The starting design was a 65-residue minibinder modelled against a putative bacterial tRNA (cytidine(34)-2'-O)-methyltransferase, with its first helix and two strands resting on a largely helical, nonpolar surface. All structures and binding changes described here were computed, and none was measured in the laboratory.

Target sequence: MDFSTAFNIVLVEPRIPQNTGSIARLCGATDTILHLVRPFGFTIDDKHLKRAGLDYWEFVRIHYWDSLDDFLDHTAEDQRFFFTTKTKRLYTGCVFTPGDFLVFGPETRGLPEALLDWYAPQCATLPMSNPNIRSLNLAMSAAIVLYEALRQQHLPA

Starting design: RKLTDEEFFEEAYDEISGMFGYNYDDDDDDDDDDDDDDFFASLTKDSDGRYILSISIDGVLFIFS

A model of the two together, with the target as the first chain:
């Protein structure tokens, strides 16, 4: 599959099928490629996913990775953005271009700290107004970042 | 294909609202006035003709323009 002409949303080890389902719908609506990095907290042939979307998965370009290392070994370092609360760089300060990978961690723990340390220049965050509130929902985060990336393509100046 | 500014912002508004907004059967009194539900979306056009999409989630404002 050619990843270079679209944005790519990458869900690393997703745990909650409803979040993955919502993001798959988002990807279908925006012609964005969805990447799912194993292991999952649910089964991909789950009847609940099919019931929610009916023919939805037929319209979404989905790529499966055997592991996070598999994904990292086969994608360009300078096209990957890692979204995490453990950085100060806001997503609005990033420049997104088609072919970029917008990488989100598991709902439970986020991305591994060693990964974030090693790829620190490629990390970005969404703002949080209340330090006592947990991070934004995964589907909400993906939608906000994706539409900023799409806005930049629509209005480049 | 190539969207106008209006089409782009209307589609963004519709998609984001559809992901996080309430269903079509929302009468004002069906489940109390739950003021803790902090999703809000607004699409407006300023005096310069620029579209502004404002998304508020849990008190955090995300602006697209």
């Amino acid at each position: 599959m050619d990843f270079s002409t679209a944005f790519n949303i990458v869900l690393v080890e997703p745990r909650i099928p409803q979040n993955t389902g919502s993001i798959a719908r988002l990807c279908g609506a925006t012609d964005t490629i969805l990447h799912l990095v194993r292991p999952f907290g649910f089964t991909i042939d789950d009847k609940h996913l099919k019931r929610a979307g009916l023919d939805y998965w037929e319209f979404v370009r989905i790529h499966y990775w055997d592991s996070l290392d598999d994904f990292l070994d086969h994608t360009a370092e300078d096209q990957r953005f890692f979204f995490t609360t453990k950085t100060k760089r806001l997503y609005t300060g990033c420049v997104f271009t088609p072919g970029d990978f917008l990488v989100f961690g598991p709902e439970t723990r986020g991305l591994p700290e060693a990964l974030l340390d090693w790829y620190a220049p490629q990390c970005a965050t969404l703002p949080m107004s209340n330090p006592n509130i947990r991070s934004l929902n995964l589907a909400m985060s993906a939608a906000i970042v994706l539409y900023e990336a799409l806005r930049q393509q629509h209005l480049p100046a | 294909r190539k969207l106008t500014d209006e089409e782009f912002f209307e589609e963004a508004y519709d998609e984001i609202s559809g992901m996080f907004g309430y269903n079509y059967d929302d009468d004002d009194d069906d489940d109390d006035d739950d003021d803790d539900d902090d999703f809000f979306a607004s699409l407006t056009k300023d005096s310069d003709g620029r579209y502004i999409l404002s998304i508020s989630i849990d008190g955090v404002l995300f602006i697209f323009s």

Along the binder's helix, Phe8 lay against target Leu150, Arg151 and His154, while Ala12, Glu15 and Ile16 gathered around target Tyr147. Met19 and Phe20 covered target Ala139 and Ala143. From the strands, Ile57, Val60, Phe62 and Phe64 spanned a region running from target Pro127 to Ile144 and Tyr147. Substitutions were made in the binder, and each step was compared with the best design so far, called the template.

Step 1 changed Asp5 to Ser and Phe62 to His, and predicted binding was greatly reduced. Asp5 had hydrogen-bonded to target His154, and Phe62 had sat among target Tyr91, Leu126, Pro127, Leu136 and Ile144. The variant could not be placed reliably. A polar imidazole probably suited that nonpolar pocket poorly, although shortening residue 5 may also have contributed.

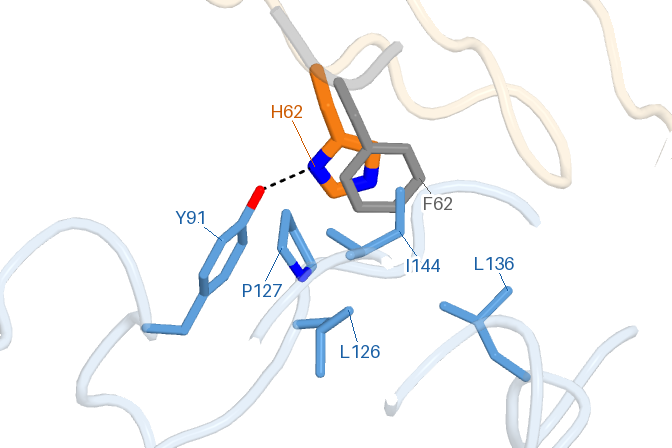
Phe62 to His beside target Tyr91, Leu126, Pro127, Leu136 and Ile144, with the old side chain gray, the new one orange and target residues blue. Throughout, dashed lines are the polar contacts of just the one model drawn; some don't hold up in repeat predictions, and the text doesn't count them.

In step 2, Ile55 to Tyr and Phe64 to Trp gave a design predicted to bind far more weakly. Ile55 had grazed target Ile144, whereas Phe64 had lain against target Ile144, Tyr147, Glu148 and Arg151. No dependable binding arrangement emerged, perhaps because the larger side chains crowded the space around target Ile144.

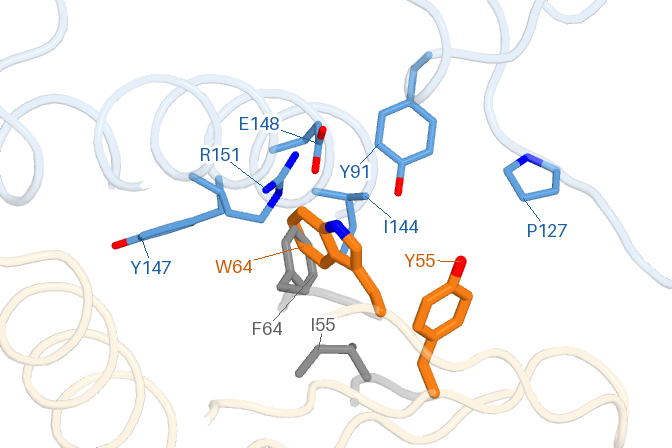
Phe64 to Trp and Ile55 to Tyr, overlaid on the template's pose near target Ile144, Tyr147, Glu148 and Arg151.

Step 3 combined Phe20 to Tyr with Asp34 to Ile, and predicted affinity increased. Phe20 had contacted target Ala139, Met140 and Ala143, while Tyr20 kept only Met140. Elsewhere, binder Phe8 gained target Tyr147 and binder Met19 gained target Met140. Residue 34 made no lasting contact in either form. The helix may have settled more favorably, or removing a charge from the acidic loop may have helped. Both substitutions were carried into the new template.

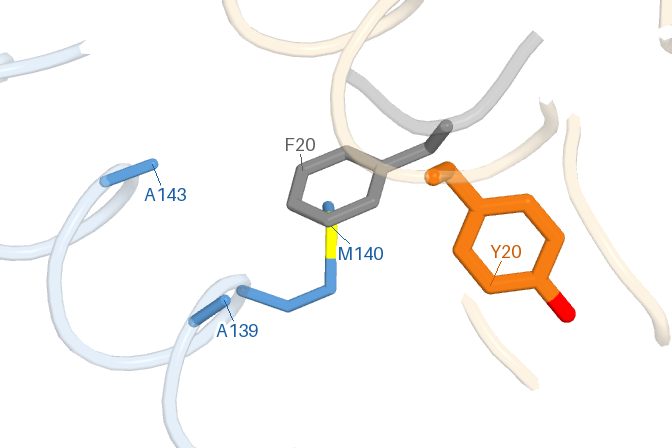
Phe20 to Tyr beside target Ala139, Met140 and Ala143.

Step 4 introduced Lys2 to Arg and Tyr22 to Gln, which were together predicted to strengthen binding. Neither original residue had held a steady contact. Arg2 now brushed target His154, and Gln22 brushed target Ser22 and Arg25, while binder Met19 lost target Met140. Flexible polar side chains may suit these edges of the site, but such light contacts did not clearly explain the gain. This variant became the template.

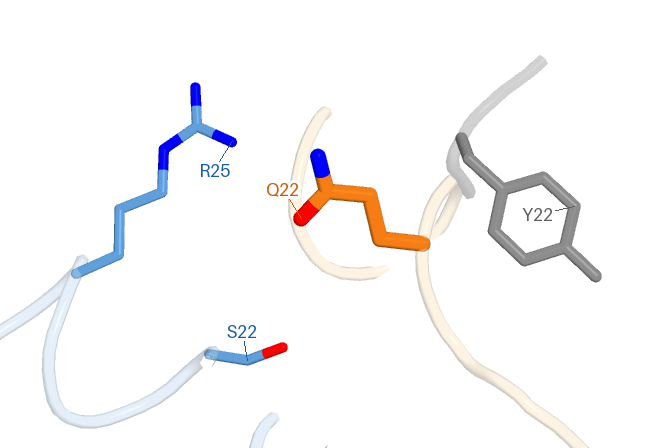
Tyr22 to Gln near target Ser22 and Arg25.

With Tyr24 to Leu and Asp58 to Asn in step 5, predicted binding was essentially unchanged. Leu24 gave up the tyrosine's slight contact with target Gln18. Asp58 had only skimmed target Asn130, whereas Asn58 rested on target Ile133, and binder Asn23 no longer lay against target Asn137. These peripheral changes apparently mattered little or offset each other, and the template was kept.

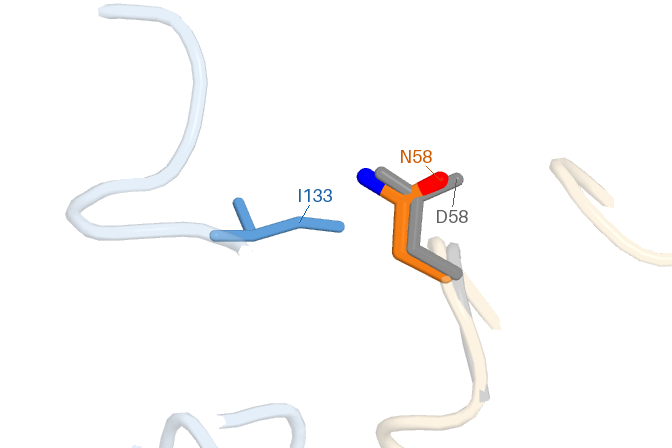
Asp58 to Asn beside target Ile133.

Step 6 paired Glu15 to Asp with Ile63 to Pro, and predicted affinity fell sharply. Glu15 had lain against target Leu26 and Tyr147, and Ile63 had made no steady contact. The variant's position on the target was uncertain. Proline lacks a backbone amide hydrogen and may have distorted the strand that presents binder Phe62 and Phe64.

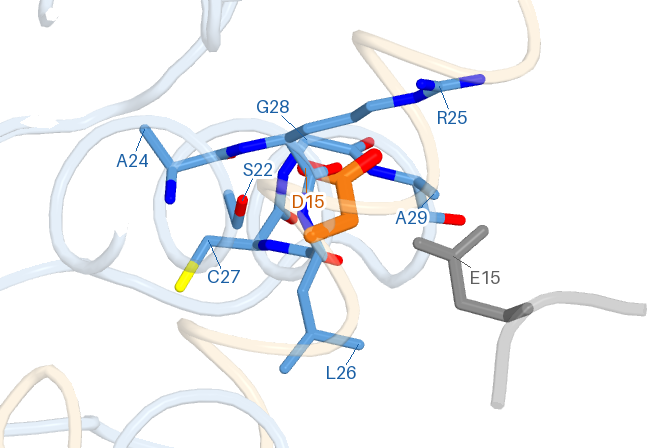
Glu15 to Asp, overlaid on the template's pose near target Ser22, Arg25, Leu26 and Ala29.

The substitutions of step 7, Thr4 to Ser and Asp58 to Phe, were expected to hurt binding. Residue 4 grazed target His154 both before and after. Phe58 leaned on target Ile133 and formed a backbone hydrogen bond to target Asn130, and binder Met19 regained target Met140. The added contacts did not account for the decline, and the variant was set aside.

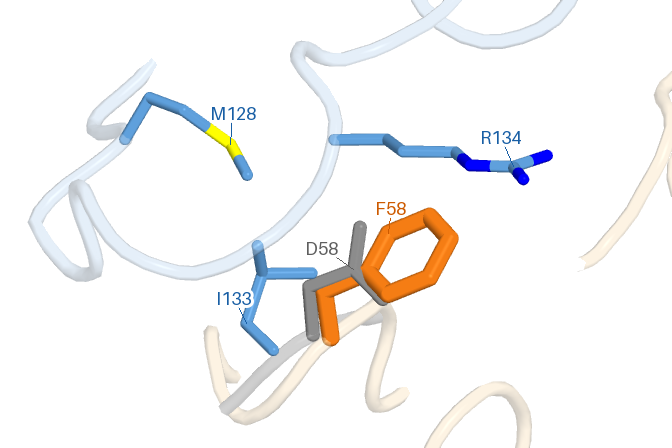
Asp58 to Phe near target Met128, Ile133 and Arg134.

In step 8, Glu15 to Asp and Val60 to Ile left predicted affinity about level. Asp15 lost target Leu26 but stayed against target Tyr147 and hydrogen-bonded to it. Ile60 kept target Pro127 while exchanging Ser129 for Met128. Binder Arg2, Ile16 and Gln22 also settled against target His154, Ile144 and Arg25, respectively. The template stayed, but the tolerance of Asp15 here pointed to the proline as the likelier problem in step 6.

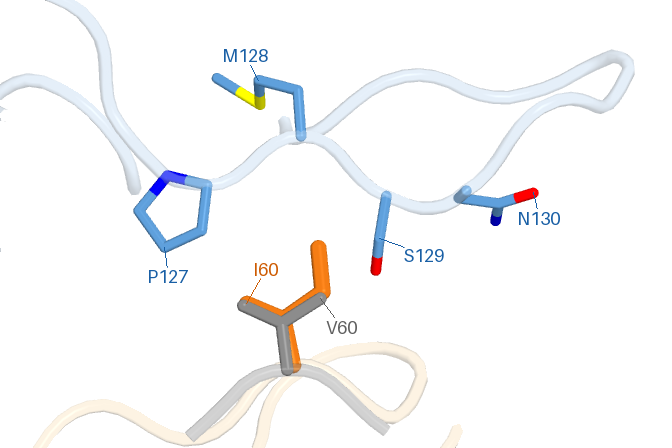
Val60 to Ile beside target Pro127, Met128, Ser129 and Asn130.

Step 9 changed Phe8 to Leu and Tyr20 to Gln, a combination predicted to weaken binding severely. Phe8 had fitted among target Tyr147, Leu150, Arg151 and His154, and Tyr20 had covered target Met140. No reliable complex was obtained. Removing a broad aromatic surface from each end of the helix plausibly loosened its seating, though the two effects could not be separated.

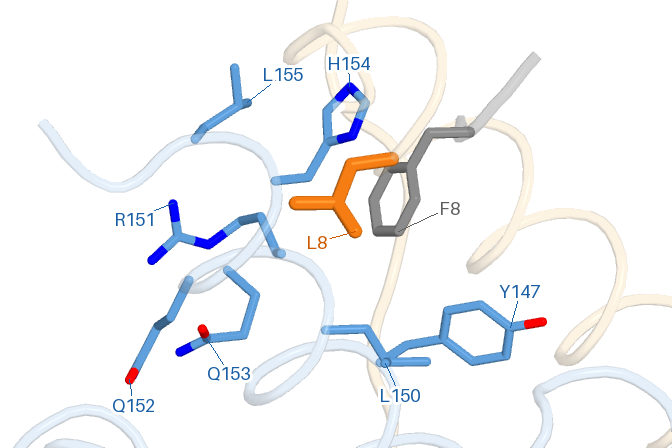
Phe8 to Leu, overlaid on the template's pose near target Tyr147, Leu150, Arg151 and His154.

For step 10, Met19 to Val and Val60 to Ile, predicted binding was comparable to the template's. Val19 no longer reached target Ser22 or Leu26, but it kept Ala139 and Ala143 and added Met140. Ile60 contacted target Pro127, Met128 and Ser129. Binder Ile16 and Ile57 gained target Ile144, and binder Gln22 hydrogen-bonded to target Ser22. A smaller aliphatic residue thus seemed adequate over the two alanines, but neither substitution was retained.

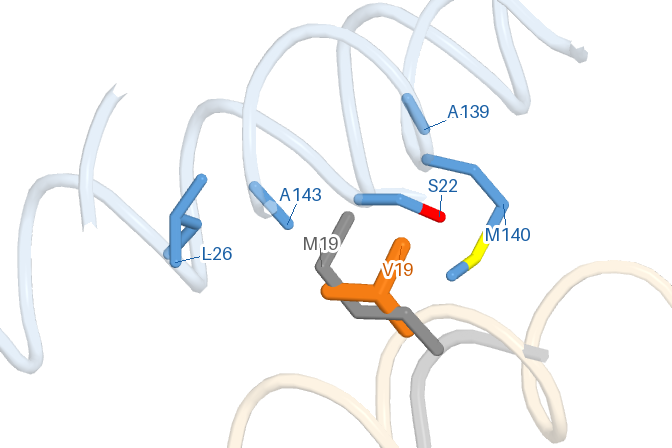
Met19 to Val among target Ser22, Leu26, Ala139, Met140 and Ala143.

Step 11 brought together Ser56 to Thr and Asp58 to Phe, and predicted affinity decreased. Residue 56 made no steady contact in either form. Phe58 lay against target Ile133 and Arg134, and binder Met19 again picked up target Met140. Because Phe58 was shared with step 7, it was the likelier cause. This binder loop may favor a small polar residue even when a larger one adds contact.

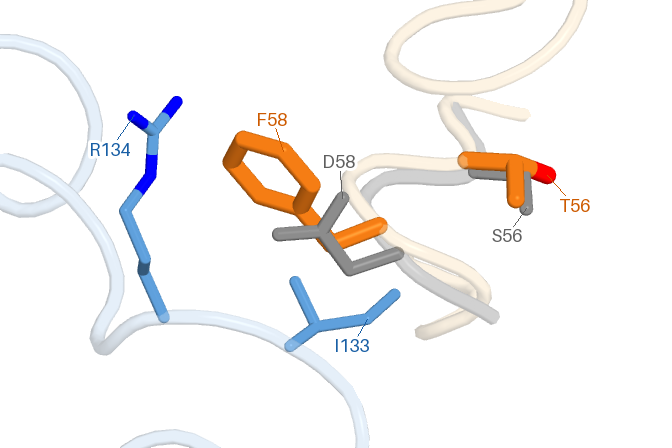
Asp58 to Phe and Ser56 to Thr, shown with target Ile133 and Arg134.

Ala12 to Val and Asp58 to Met, in step 12, were expected to hurt binding substantially. Ala12 had sat directly against target Tyr147, and Asp58 had lightly touched target Asn130. The variant had no well-defined placement. Valine is bulkier than alanine and less favorable in helices, so it may have disturbed that close fit, while Met58 again put a large nonpolar residue in the loop.

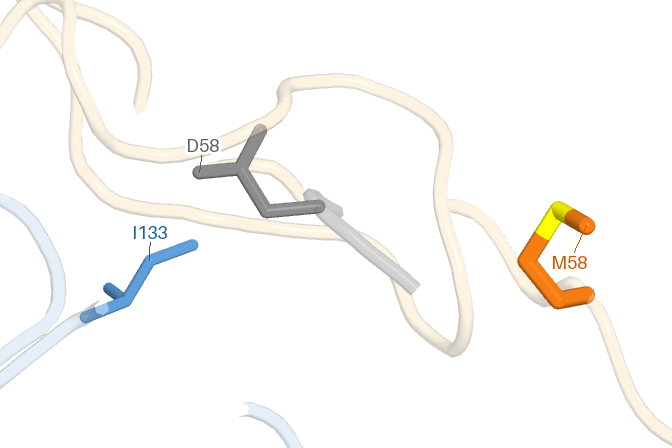
Asp58 to Met, overlaid on the template's pose near target Ile133.

Step 13 changed Phe8 to Asp and Asp27 to Asn, and the design was predicted to bind much more weakly. It could not be positioned with confidence. Asp27 had lacked a steady contact, so suspicion fell on residue 8. A short carboxylate could hardly replace a ring lying against target Tyr147 and Leu150, even with target Arg151 nearby.

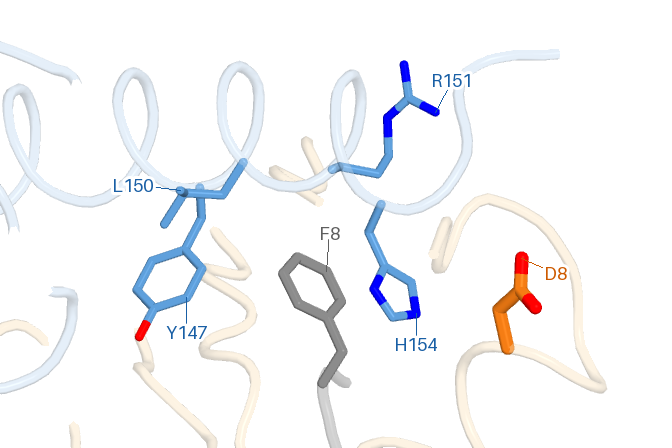
Phe8 to Asp, overlaid on the template's pose near target Tyr147, Leu150, Arg151 and His154.

After Met19 to Glu and Phe39 to Leu in step 14, predicted binding was strongly reduced. Met19 had occupied the patch formed by target Ser22, Leu26, Ala139 and Ala143, while Phe39 had only grazed target Met140. No trustworthy arrangement was found. Burying a charge on that mostly nonpolar patch was probably costly, although Leu39 could also have affected the binder's fold.

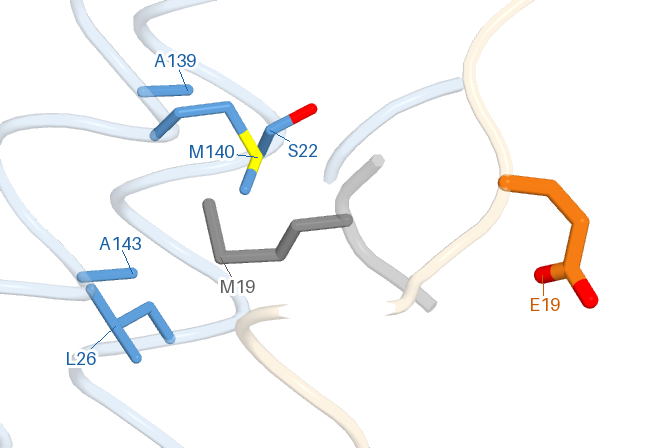
Met19 to Glu, overlaid on the template's pose near target Ser22, Leu26, Ala139, Met140 and Ala143.

Step 15 tested Glu15 to Ile with Asp27 to Phe, with no appreciable change in predicted affinity. Ile15 kept target Tyr147 but lost target Leu26, and residue 27 remained without a steady contact. Binder Asn23 stopped resting on target Asn137. Position 15 therefore appeared not to require a charge, and the template stood.

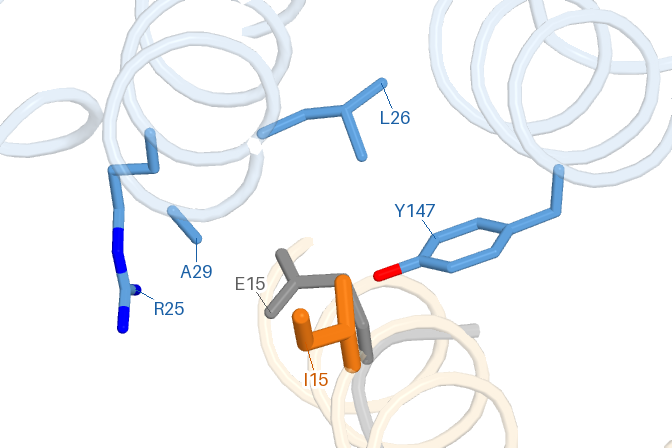
Glu15 to Ile near target Arg25, Leu26, Ala29 and Tyr147.

In step 16, Asp26 to Gly and Val60 to Ile were expected neither to help nor to hurt. Gly26 lost the aspartate's contact with target Ile16, and Ile60 again traded target Ser129 for Met128 beside Pro127. Binder Ile16 gained target Ile144, binder Phe62 gained target Leu136, and binder Asn23 no longer leaned on target Asn137. The loop contacts seemed dispensable or were compensated, and the variant was not adopted.

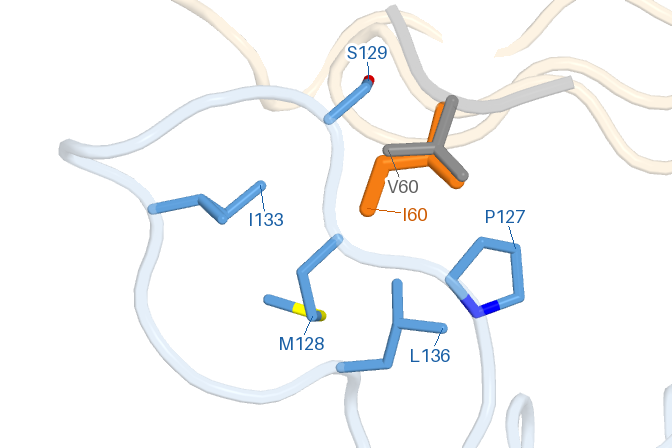
Val60 to Ile near target Pro127, Met128, Ser129, Ile133 and Leu136.

Step 17 combined Met19 to Phe with Ser65 to Ala, and predicted affinity decreased markedly. Phe19 kept all of the methionine's partners and added target Met140, while Ala65 preserved the backbone hydrogen bond to target Arg151. Binder Asn23 lost its packing against target Asn137, but that had been tolerated before. The contacts left the drop unexplained, although a rigid ring may have fitted less comfortably than methionine or valine.

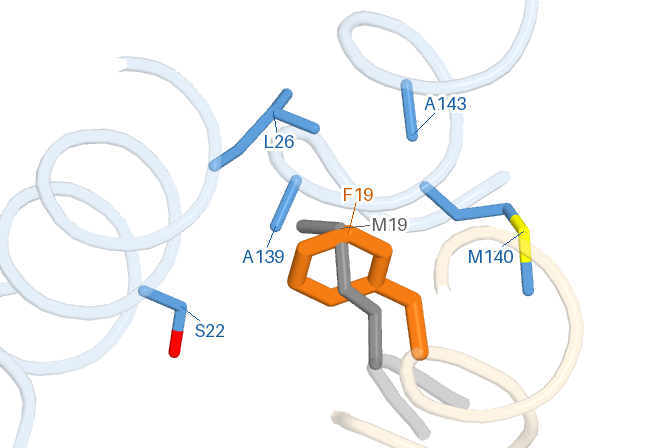
Met19 to Phe among target Ser22, Leu26, Ala139, Met140 and Ala143.

Step 18 changed Ala12 to Met and Tyr20 to Leu, and predicted binding was greatly reduced. Met12 still touched target Tyr147, and Leu20 still touched target Met140. Binder Ile57, Phe62 and Phe64 gained target Ile144, Leu136 and Arg151, respectively, while the packing of binder Asn23 on target Asn137 was lost. The contacts gave no clear cause, but the result echoed the earlier declines that accompanied enlarging residue 12 or removing the ring at residue 20.

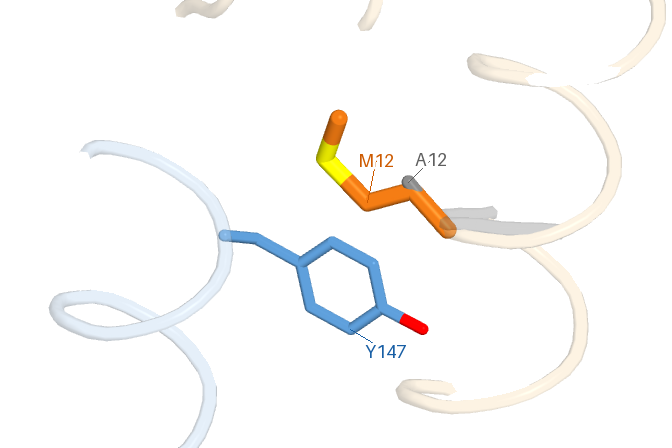
Ala12 to Met beside target Tyr147.

The best design overall was that of step 4, carrying Lys2 to Arg, Phe20 to Tyr, Tyr22 to Gln and Asp34 to Ile. It was predicted to bind far more tightly than the starting design, and its interface was modelled with confidence.

Final design: RRLTDEEFFEEAYDEISGMYGQNYDDDDDDDDDIDDDDFFASLTKDSDGRYILSISIDGVLFIFS

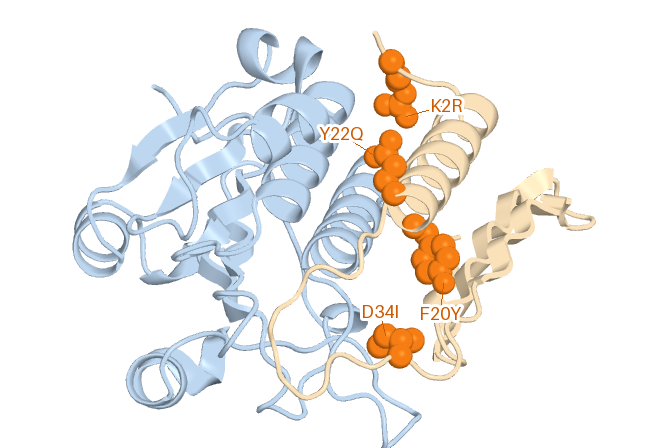
The final complex, with the target pale blue, the binder pale orange and side chains that differ from the start as orange spheres.

For this target, the predictions favored a nonpolar core with polar edges, although pairing the substitutions left individual effects uncertain. On the binder's helix, they favored Phe8 against target Tyr147, Leu150, Arg151 and His154, a small Ala12 against target Tyr147, an aliphatic Met or Val at position 19 over target Ala139 and Ala143, and an aromatic residue at position 20 on target Met140. On the strands, they favored keeping Phe62 and Phe64 around target Ile144, supported by Ile57 and by Val or Ile at position 60. Position 15 accepted Glu, Asp or Ile, while the rim did best with Arg2, Gln22 and a small polar residue at position 58. The predictions argued against charged or polar replacements at positions 8, 19 and 62, extra bulk at positions 12, 19, 58 and 64, loss of the rings at positions 8 and 20, and proline within the last strand.